Researcher: The target is a helix-turn-helix DNA binding domain protein.

Target sequence: MTTATEPKDHGVFVKTTESKRGRWLSPNGLNGLRIHALRYTEADAHRVAKSIIDDPRNRQVRGAEARPLR

Starting minibinder: MSDEDLLYEMANEAADIVLDNMVLQIIVSDRKNIKRVADKLADIVERKFRKKIKGKMSKKERRRQLRNLIIEVLRHLRPEIIAEMRRKGLPVPQ

Co-folded model of the target and the binder:
């Protein structure tokens, strides 16, 4: 079955004016606990991080990047 | 580093310790052991992070908050631990 996919072993780590060290993109916002991070494939995590950086409405965002969860 | 960020780093390290230790995973699969394991993990990560602790939060309050974060971590990991135990044919707690 072609729906077997790449591992979802990446999250998106977002740095903001309120959290310079960064927090994980999670279902209810940004969370410091990695266990709550939304899980993506590596490629999808990069796409999501770029979308966050590129959106001018995200005024508080200072950076976003894909990171391995482990 | 803020006190909150340090607590998150310590709790995230506790998560890694459990995920790398099958014996702890089996112990945590039983809900009755969660608080005891959280205290053990708090001791471990406090030692590992001893030199980074510089905030204004009291030792007692920092320990209380760390313990609560680790309990949250263990409760969150427990369903995944149980699923993995079932895949391996291990008995799981009721």

Modeller: All structures and binding effects here are computed predictions, not experimental measurements.

Researcher: What does Y8S+D16E do to the binder?

Modeller: It is predicted to bind worse. The binder's Tyr8 lies against target Arg23, Gly32 and Leu33, while Asp16 forms salt bridges with target Arg34 and Arg70. Serine removes the aromatic surface, and glutamate keeps the charge but extends it. Either could matter, and the variant has no reliable placement.

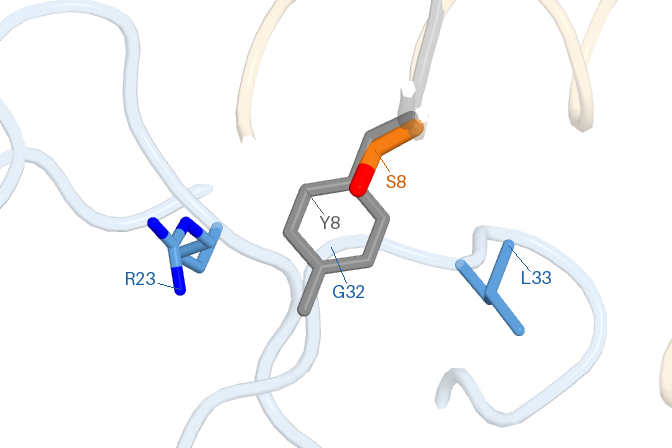
Y8S laid onto the earlier pose by target Arg23, Gly32 and Leu33, with the old side chain gray, the new orange and target residues blue. Dashes in these pictures mark polar contacts in a single prediction; the text follows the consensus of the predictions, so the two can differ.

Researcher: How about N12E+H76Y?

Modeller: That ranks lower. In the baseline, binder Asn12 hydrogen-bonds to the backbone of target Gly32 and Arg34, and His76 to that of target Ile35. Both replacements alter backbone partners, but the new pose is too uncertain to show which matters.

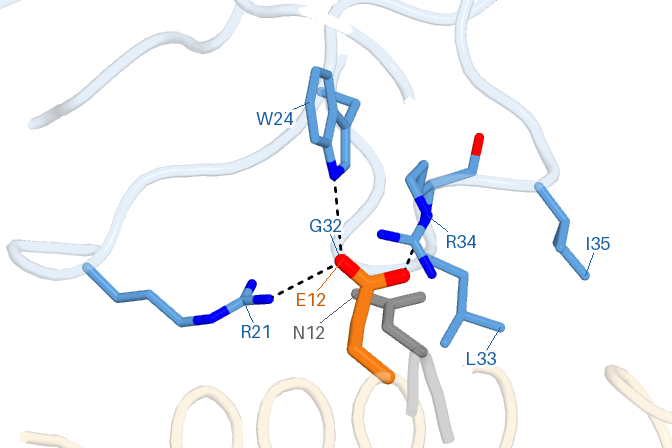
N12E with target Arg21, Trp24 and Gly32 through Ile35.

Researcher: And E9A+D16N+S29T?

Modeller: Computed binding goes down. Binder Glu9 pairs with target Arg21, and Asp16 with target Arg34 and Arg70, while Ser29 has no lasting contact. Losing acids that face arginines is a plausible cause, though no dependable pose confirms it.

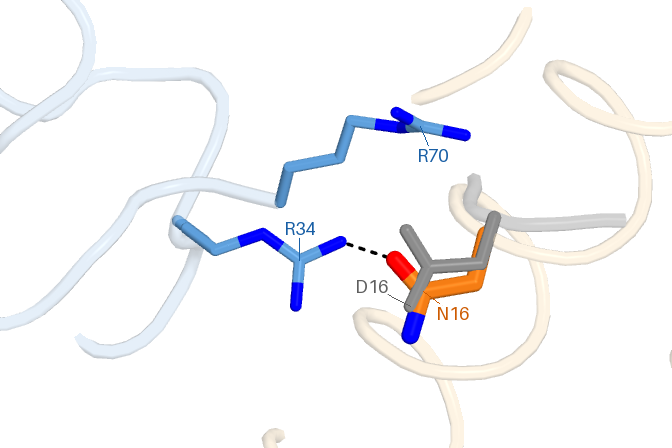
D16N beside target Arg34 and Arg70.

Researcher: What happens with D16N+H76Y?

Modeller: The modelled interface deteriorates. The binder gives up the charge of Asp16 and the histidine nestled against target Ile35 and His36. The resulting contacts cannot be read with confidence.

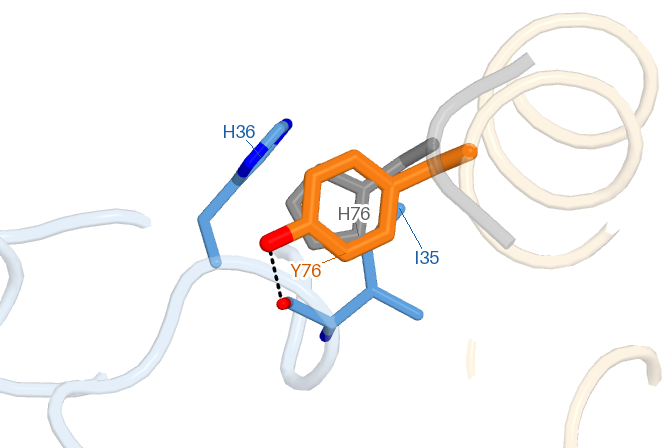
H76Y beside target Ile35 and His36.

Researcher: What about N12E+E80R?

Modeller: It ranks far higher and becomes the baseline. Binder Glu12, in helix 1, forms salt bridges with target Arg21 and Arg34, hydrogen-bonds to Trp24 and retains a bond to the Arg34 backbone. An acid seems well suited between those arginines. In helix 4, Arg80 trades a salt bridge with target Arg39 for a nearby like charge, but bonds to the target's Arg70 backbone. N12E lost when paired with H76Y, so I cannot credit it alone.

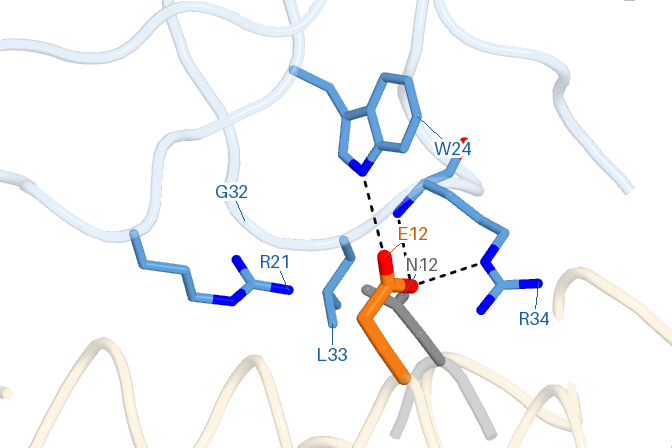
N12E among target Arg21, Trp24, Gly32, Leu33 and Arg34.

Researcher: How does L19Y+V73F fare?

Modeller: Predicted binding falls sharply. Binder Leu19 rests on target Arg70, and Val73 on target Leu33. Aromatic rings may crowd these spots, but without a trustworthy pose that remains an inference.

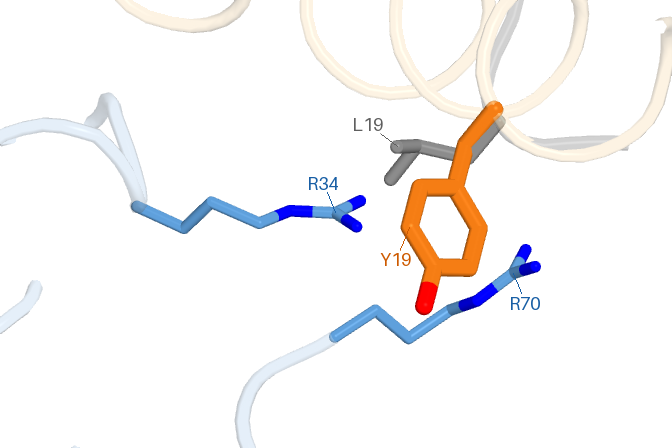
L19Y laid onto the earlier pose near target Arg34 and Arg70.

Researcher: And E12Q+H76Y?

Modeller: This pair is predicted to be very harmful. Glutamine keeps the length of binder Glu12 but lacks the charge for target Arg21 and Arg34. Tyrosine also enlarges the ring facing target Ile35 and His36. The placement is uncertain, and the effects are inseparable.

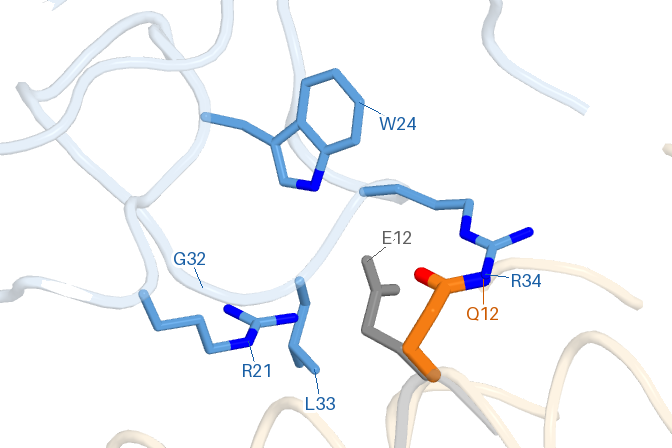
E12Q laid onto the earlier pose by target Arg21, Trp24, Gly32, Leu33 and Arg34.

Researcher: What comes of D20L+R80S?

Modeller: It ranks far lower, with no settled pose. Leucine cannot reproduce the salt bridge from binder Asp20 to target Arg70, and serine is probably too short to reach that residue's backbone as Arg80 does. Both replacements thus threaten the hold on one target residue.

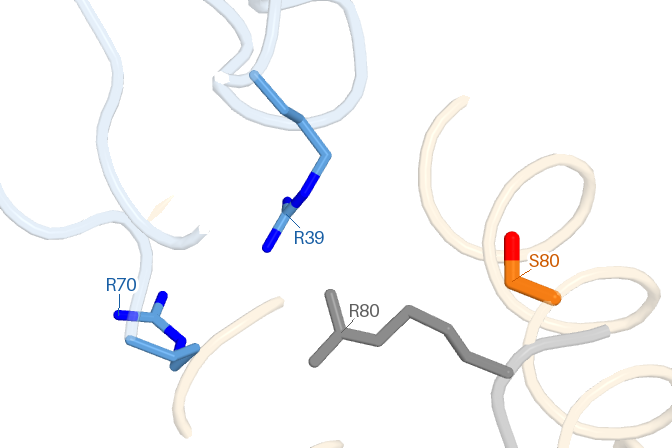
R80S near target Arg39 and Arg70.

Researcher: What about D5S+A15S?

Modeller: Computed binding drops steeply. Binder Asp5 hydrogen-bonds to target Ser19, touches Arg21 and pairs with Arg23, whereas Ala15 only grazes target Arg34. I suspect the lost aspartate, although serine also favors helices less than alanine, and the variant cannot be placed reliably.

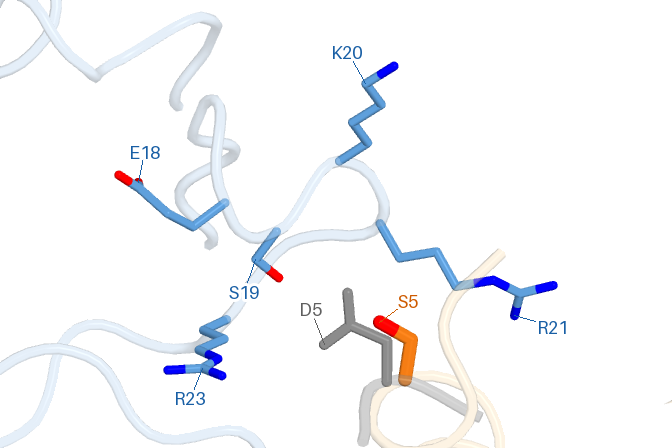
D5S near target Glu18 through Arg21 and Arg23.

Researcher: How does A15E+L77Y compare?

Modeller: It is predicted to bind better, and both replacements are carried forward. Where alanine hardly reached, binder Glu15 lies along target Arg34 and forms a salt bridge, while Glu12 loses its own bridge to that arginine. Tyr77 covers target Ile35 as leucine did, and binder Leu69 and Glu72 gain contact with target Leu33 and Ile35, respectively. The gain could come from charge, packing or both.

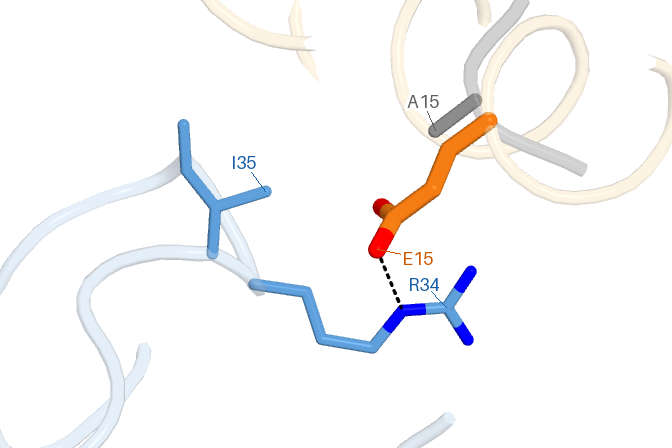
A15E beside target Arg34 and Ile35.

Researcher: What does E9A+D16N do here?

Modeller: It ranks below the baseline. Binder Asn16 still hydrogen-bonds to target Arg34 and Arg70, but the salt bridges are gone. Ala9 touches target Arg21, which Glu9 only brushes in this baseline. Less negative charge may explain the decline, even though Glu12 regains its bridge to Arg34.

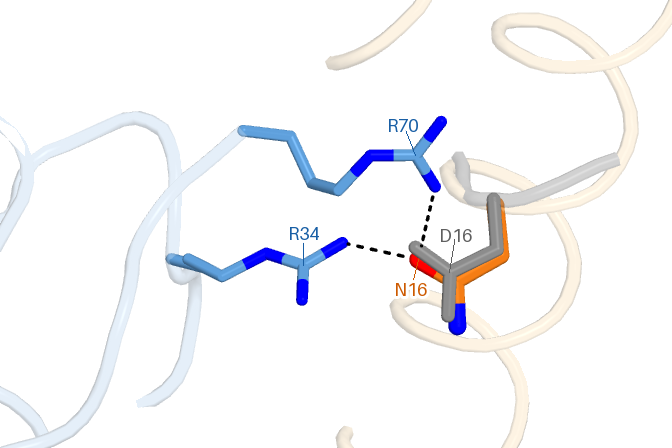
D16N facing target Arg34 and Arg70.

Researcher: And D16N+H76Y on this baseline?

Modeller: The modelled interface deteriorates badly. Again, the salt bridges at binder position 16 become hydrogen bonds, and Tyr76 meets target Ile35 as histidine did. Binder Glu12 loses its bond to target Trp24, and Glu72 leaves Ile35. Other contacts form, so these shifts hardly explain so large a drop.

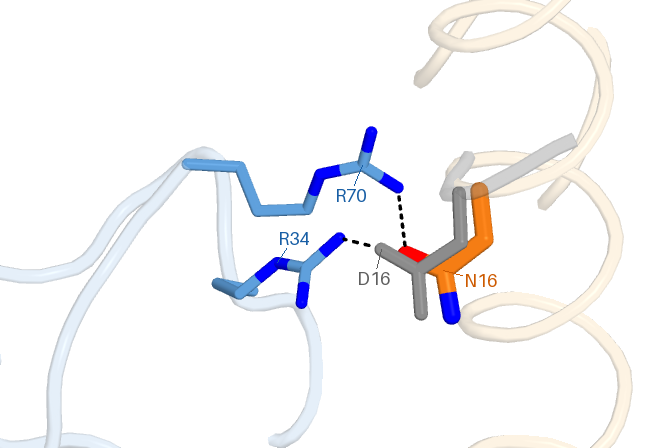
D16N with target Arg34 and Arg70.

Researcher: What about E9A+H76Y?

Modeller: It is predicted to bind worse. Binder Ala9 touches target Arg21, and Tyr76 stays on target Ile35. Binder Asp5 gains bonds to the backbone of target Lys20 and Arg21, but Glu12 parts from target Trp24 and Glu72 from Ile35. The exchange appears unfavorable overall.

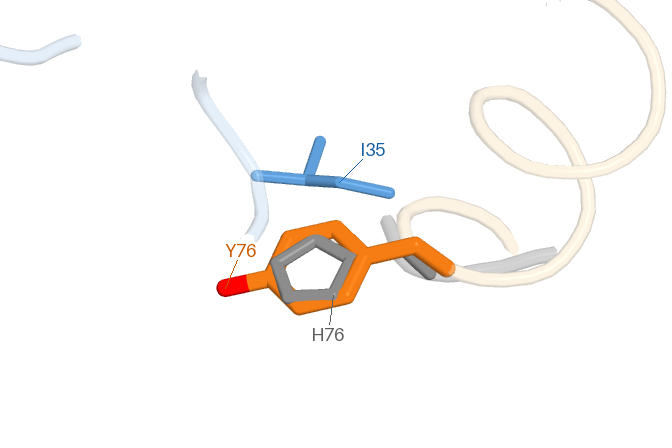
H76Y against target Ile35.

Researcher: And E9A+R47K+H76Y?

Modeller: That also ranks lower, with the same contact changes. Neither arginine nor lysine at binder position 47, in helix 3, steadily touches the target, and this replacement brings no evident rescue.

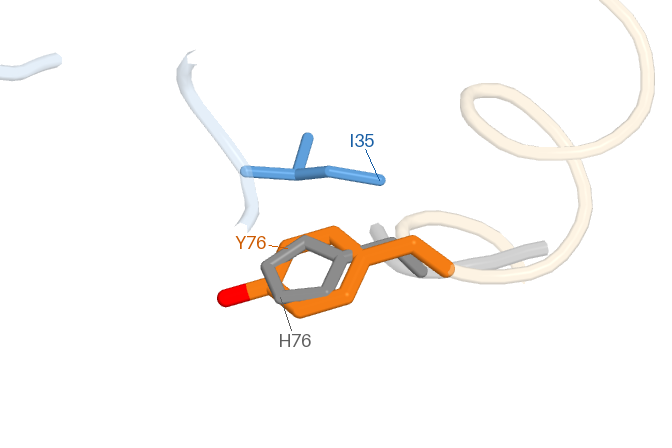
H76Y next to target Ile35.

Researcher: What happens with D16N+H76Y+P79R?

Modeller: Computed binding goes up, making this the baseline. Binder Asn16 keeps a hydrogen bond to target Arg34 but lets go of Arg70, as does binder Arg80. Tyr76 remains on target Ile35, and Asp5 gains bonds to the backbone of target Lys20 and Arg21. Since D16N+H76Y alone ranked far lower on the same baseline, P79R makes the difference in this combination. Neither residue at position 79 has steady target contact. Removing a proline may let helix 4 settle better, but the contacts do not establish that.

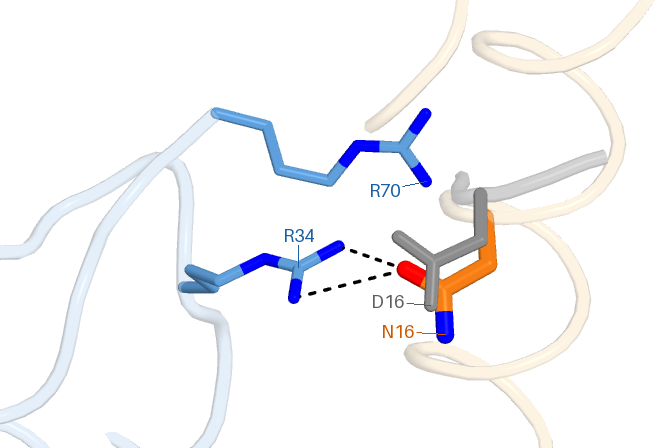
D16N near target Arg34 and Arg70.

Researcher: How about E9A+I27A+D30N?

Modeller: Together they are predicted to be harmful. Binder Glu9 now forms a salt bridge with target Arg21, which alanine reduces to a nonpolar contact, and binder Tyr8 also loses touch with that arginine. Positions 27 and 30 have no lasting target contact, making E9A the likeliest cause.

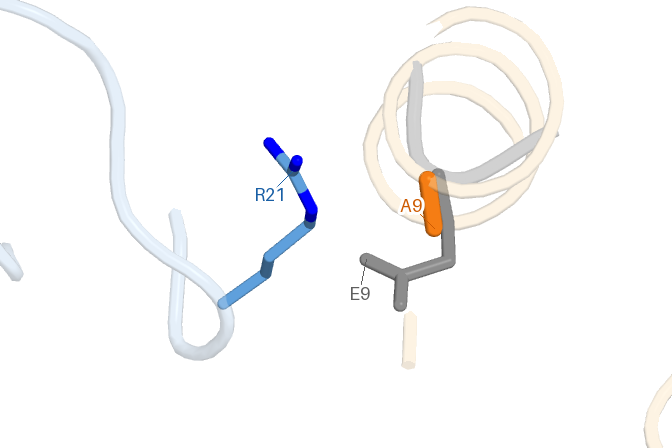
E9A beside target Arg21.

Researcher: And V18L+I27A?

Modeller: This trial is predicted to be harmless, ranking about level, and the baseline stays. These binder positions, in helices 1 and 2, make no steady target contact before or after, which fits the outcome.

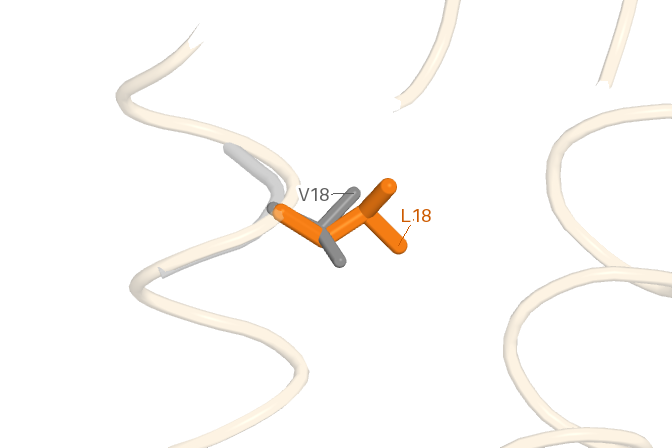
V18L, with no target residue close enough to draw.

Researcher: What does D5N+D20L+Y77H do?

Modeller: It is predicted to bind far worse. The binder loses the charges that Asp5 offers target Arg23 and Asp20 offers target Arg70, while a smaller, more polar ring replaces Tyr77 against target Ile35. Any of these could contribute, and the new pose is unreliable.

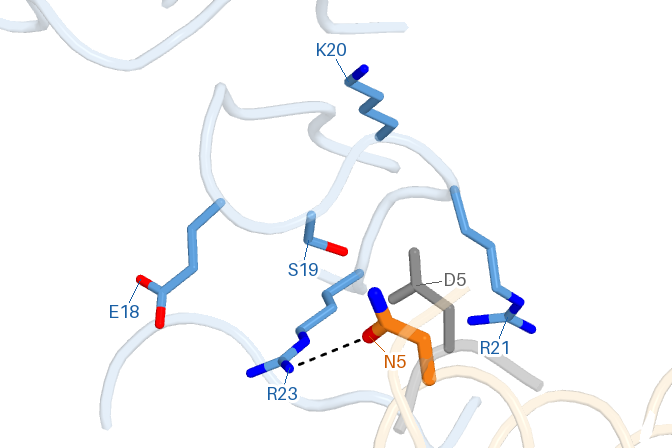
D5N near target Glu18 through Arg21 and Arg23.

Researcher: And E9A+Q65R?

Modeller: The design ranks lower. Binder Ala9 again touches target Arg21 without the salt bridge, Tyr8 leaves that arginine, and Glu4 loses its bridge to target Arg23. Position 65 has no steady contact either way. Every trial containing E9A loses, which suggests the glutamate matters, though it is never replaced alone.

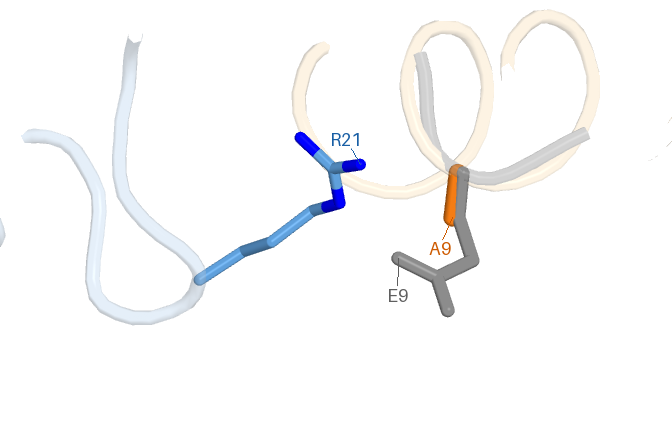
E9A facing target Arg21.

Researcher: Which design is best overall?

Modeller: The one carrying N12E+A15E+D16N+H76Y+L77Y+P79R+E80R. It ranks far above the start, and its predicted interface is confident.

Final sequence: MSDEDLLYEMAEEAENIVLDNMVLQIIVSDRKNIKRVADKLADIVERKFRKKIKGKMSKKERRRQLRNLIIEVLRYYRRRIIAEMRRKGLPVPQ

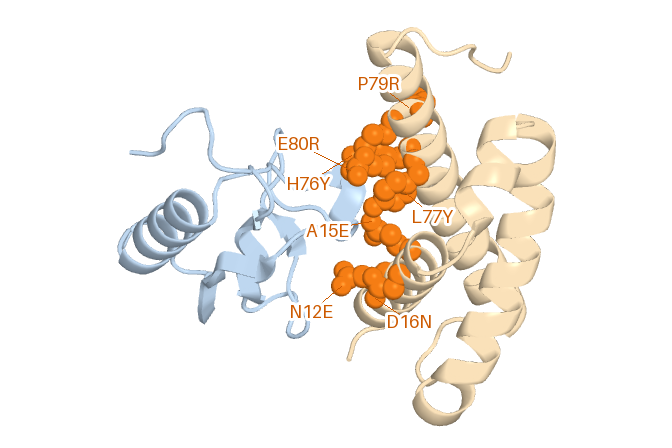
The final complex, with the target pale blue, the binder pale orange and side chains differing from the start as orange spheres.

Researcher: What does this target want from a binder?

Modeller: The predictions favor an acidic helix 1 facing the target's arginines: Glu4 and Asp5 for Arg23, Glu9 and Glu12 for Arg21, Glu12 and Glu15 for Arg34, and Asp20 for Arg70. Binder Tyr8 supplies an aromatic surface for target Arg21, Arg23, Gly32 and Leu33, and Leu19 a nonpolar one for Arg70.

On helix 4, they favor covering target Leu33 and Ile35 with Leu69, Val73, Tyr76 and Tyr77, while Glu72 hydrogen-bonds to target His36. Binder Asn16 and Tyr76 come out ahead only alongside Arg79, and Arg80 is carried along despite the like charge of target Arg39.

The combinations to avoid are those that neutralize binder positions 5, 9, 12 or 20, shrink Tyr8, or put aromatic rings at both 19 and 73. Because the replacements come in groups, these are predicted tendencies rather than rules for single residues.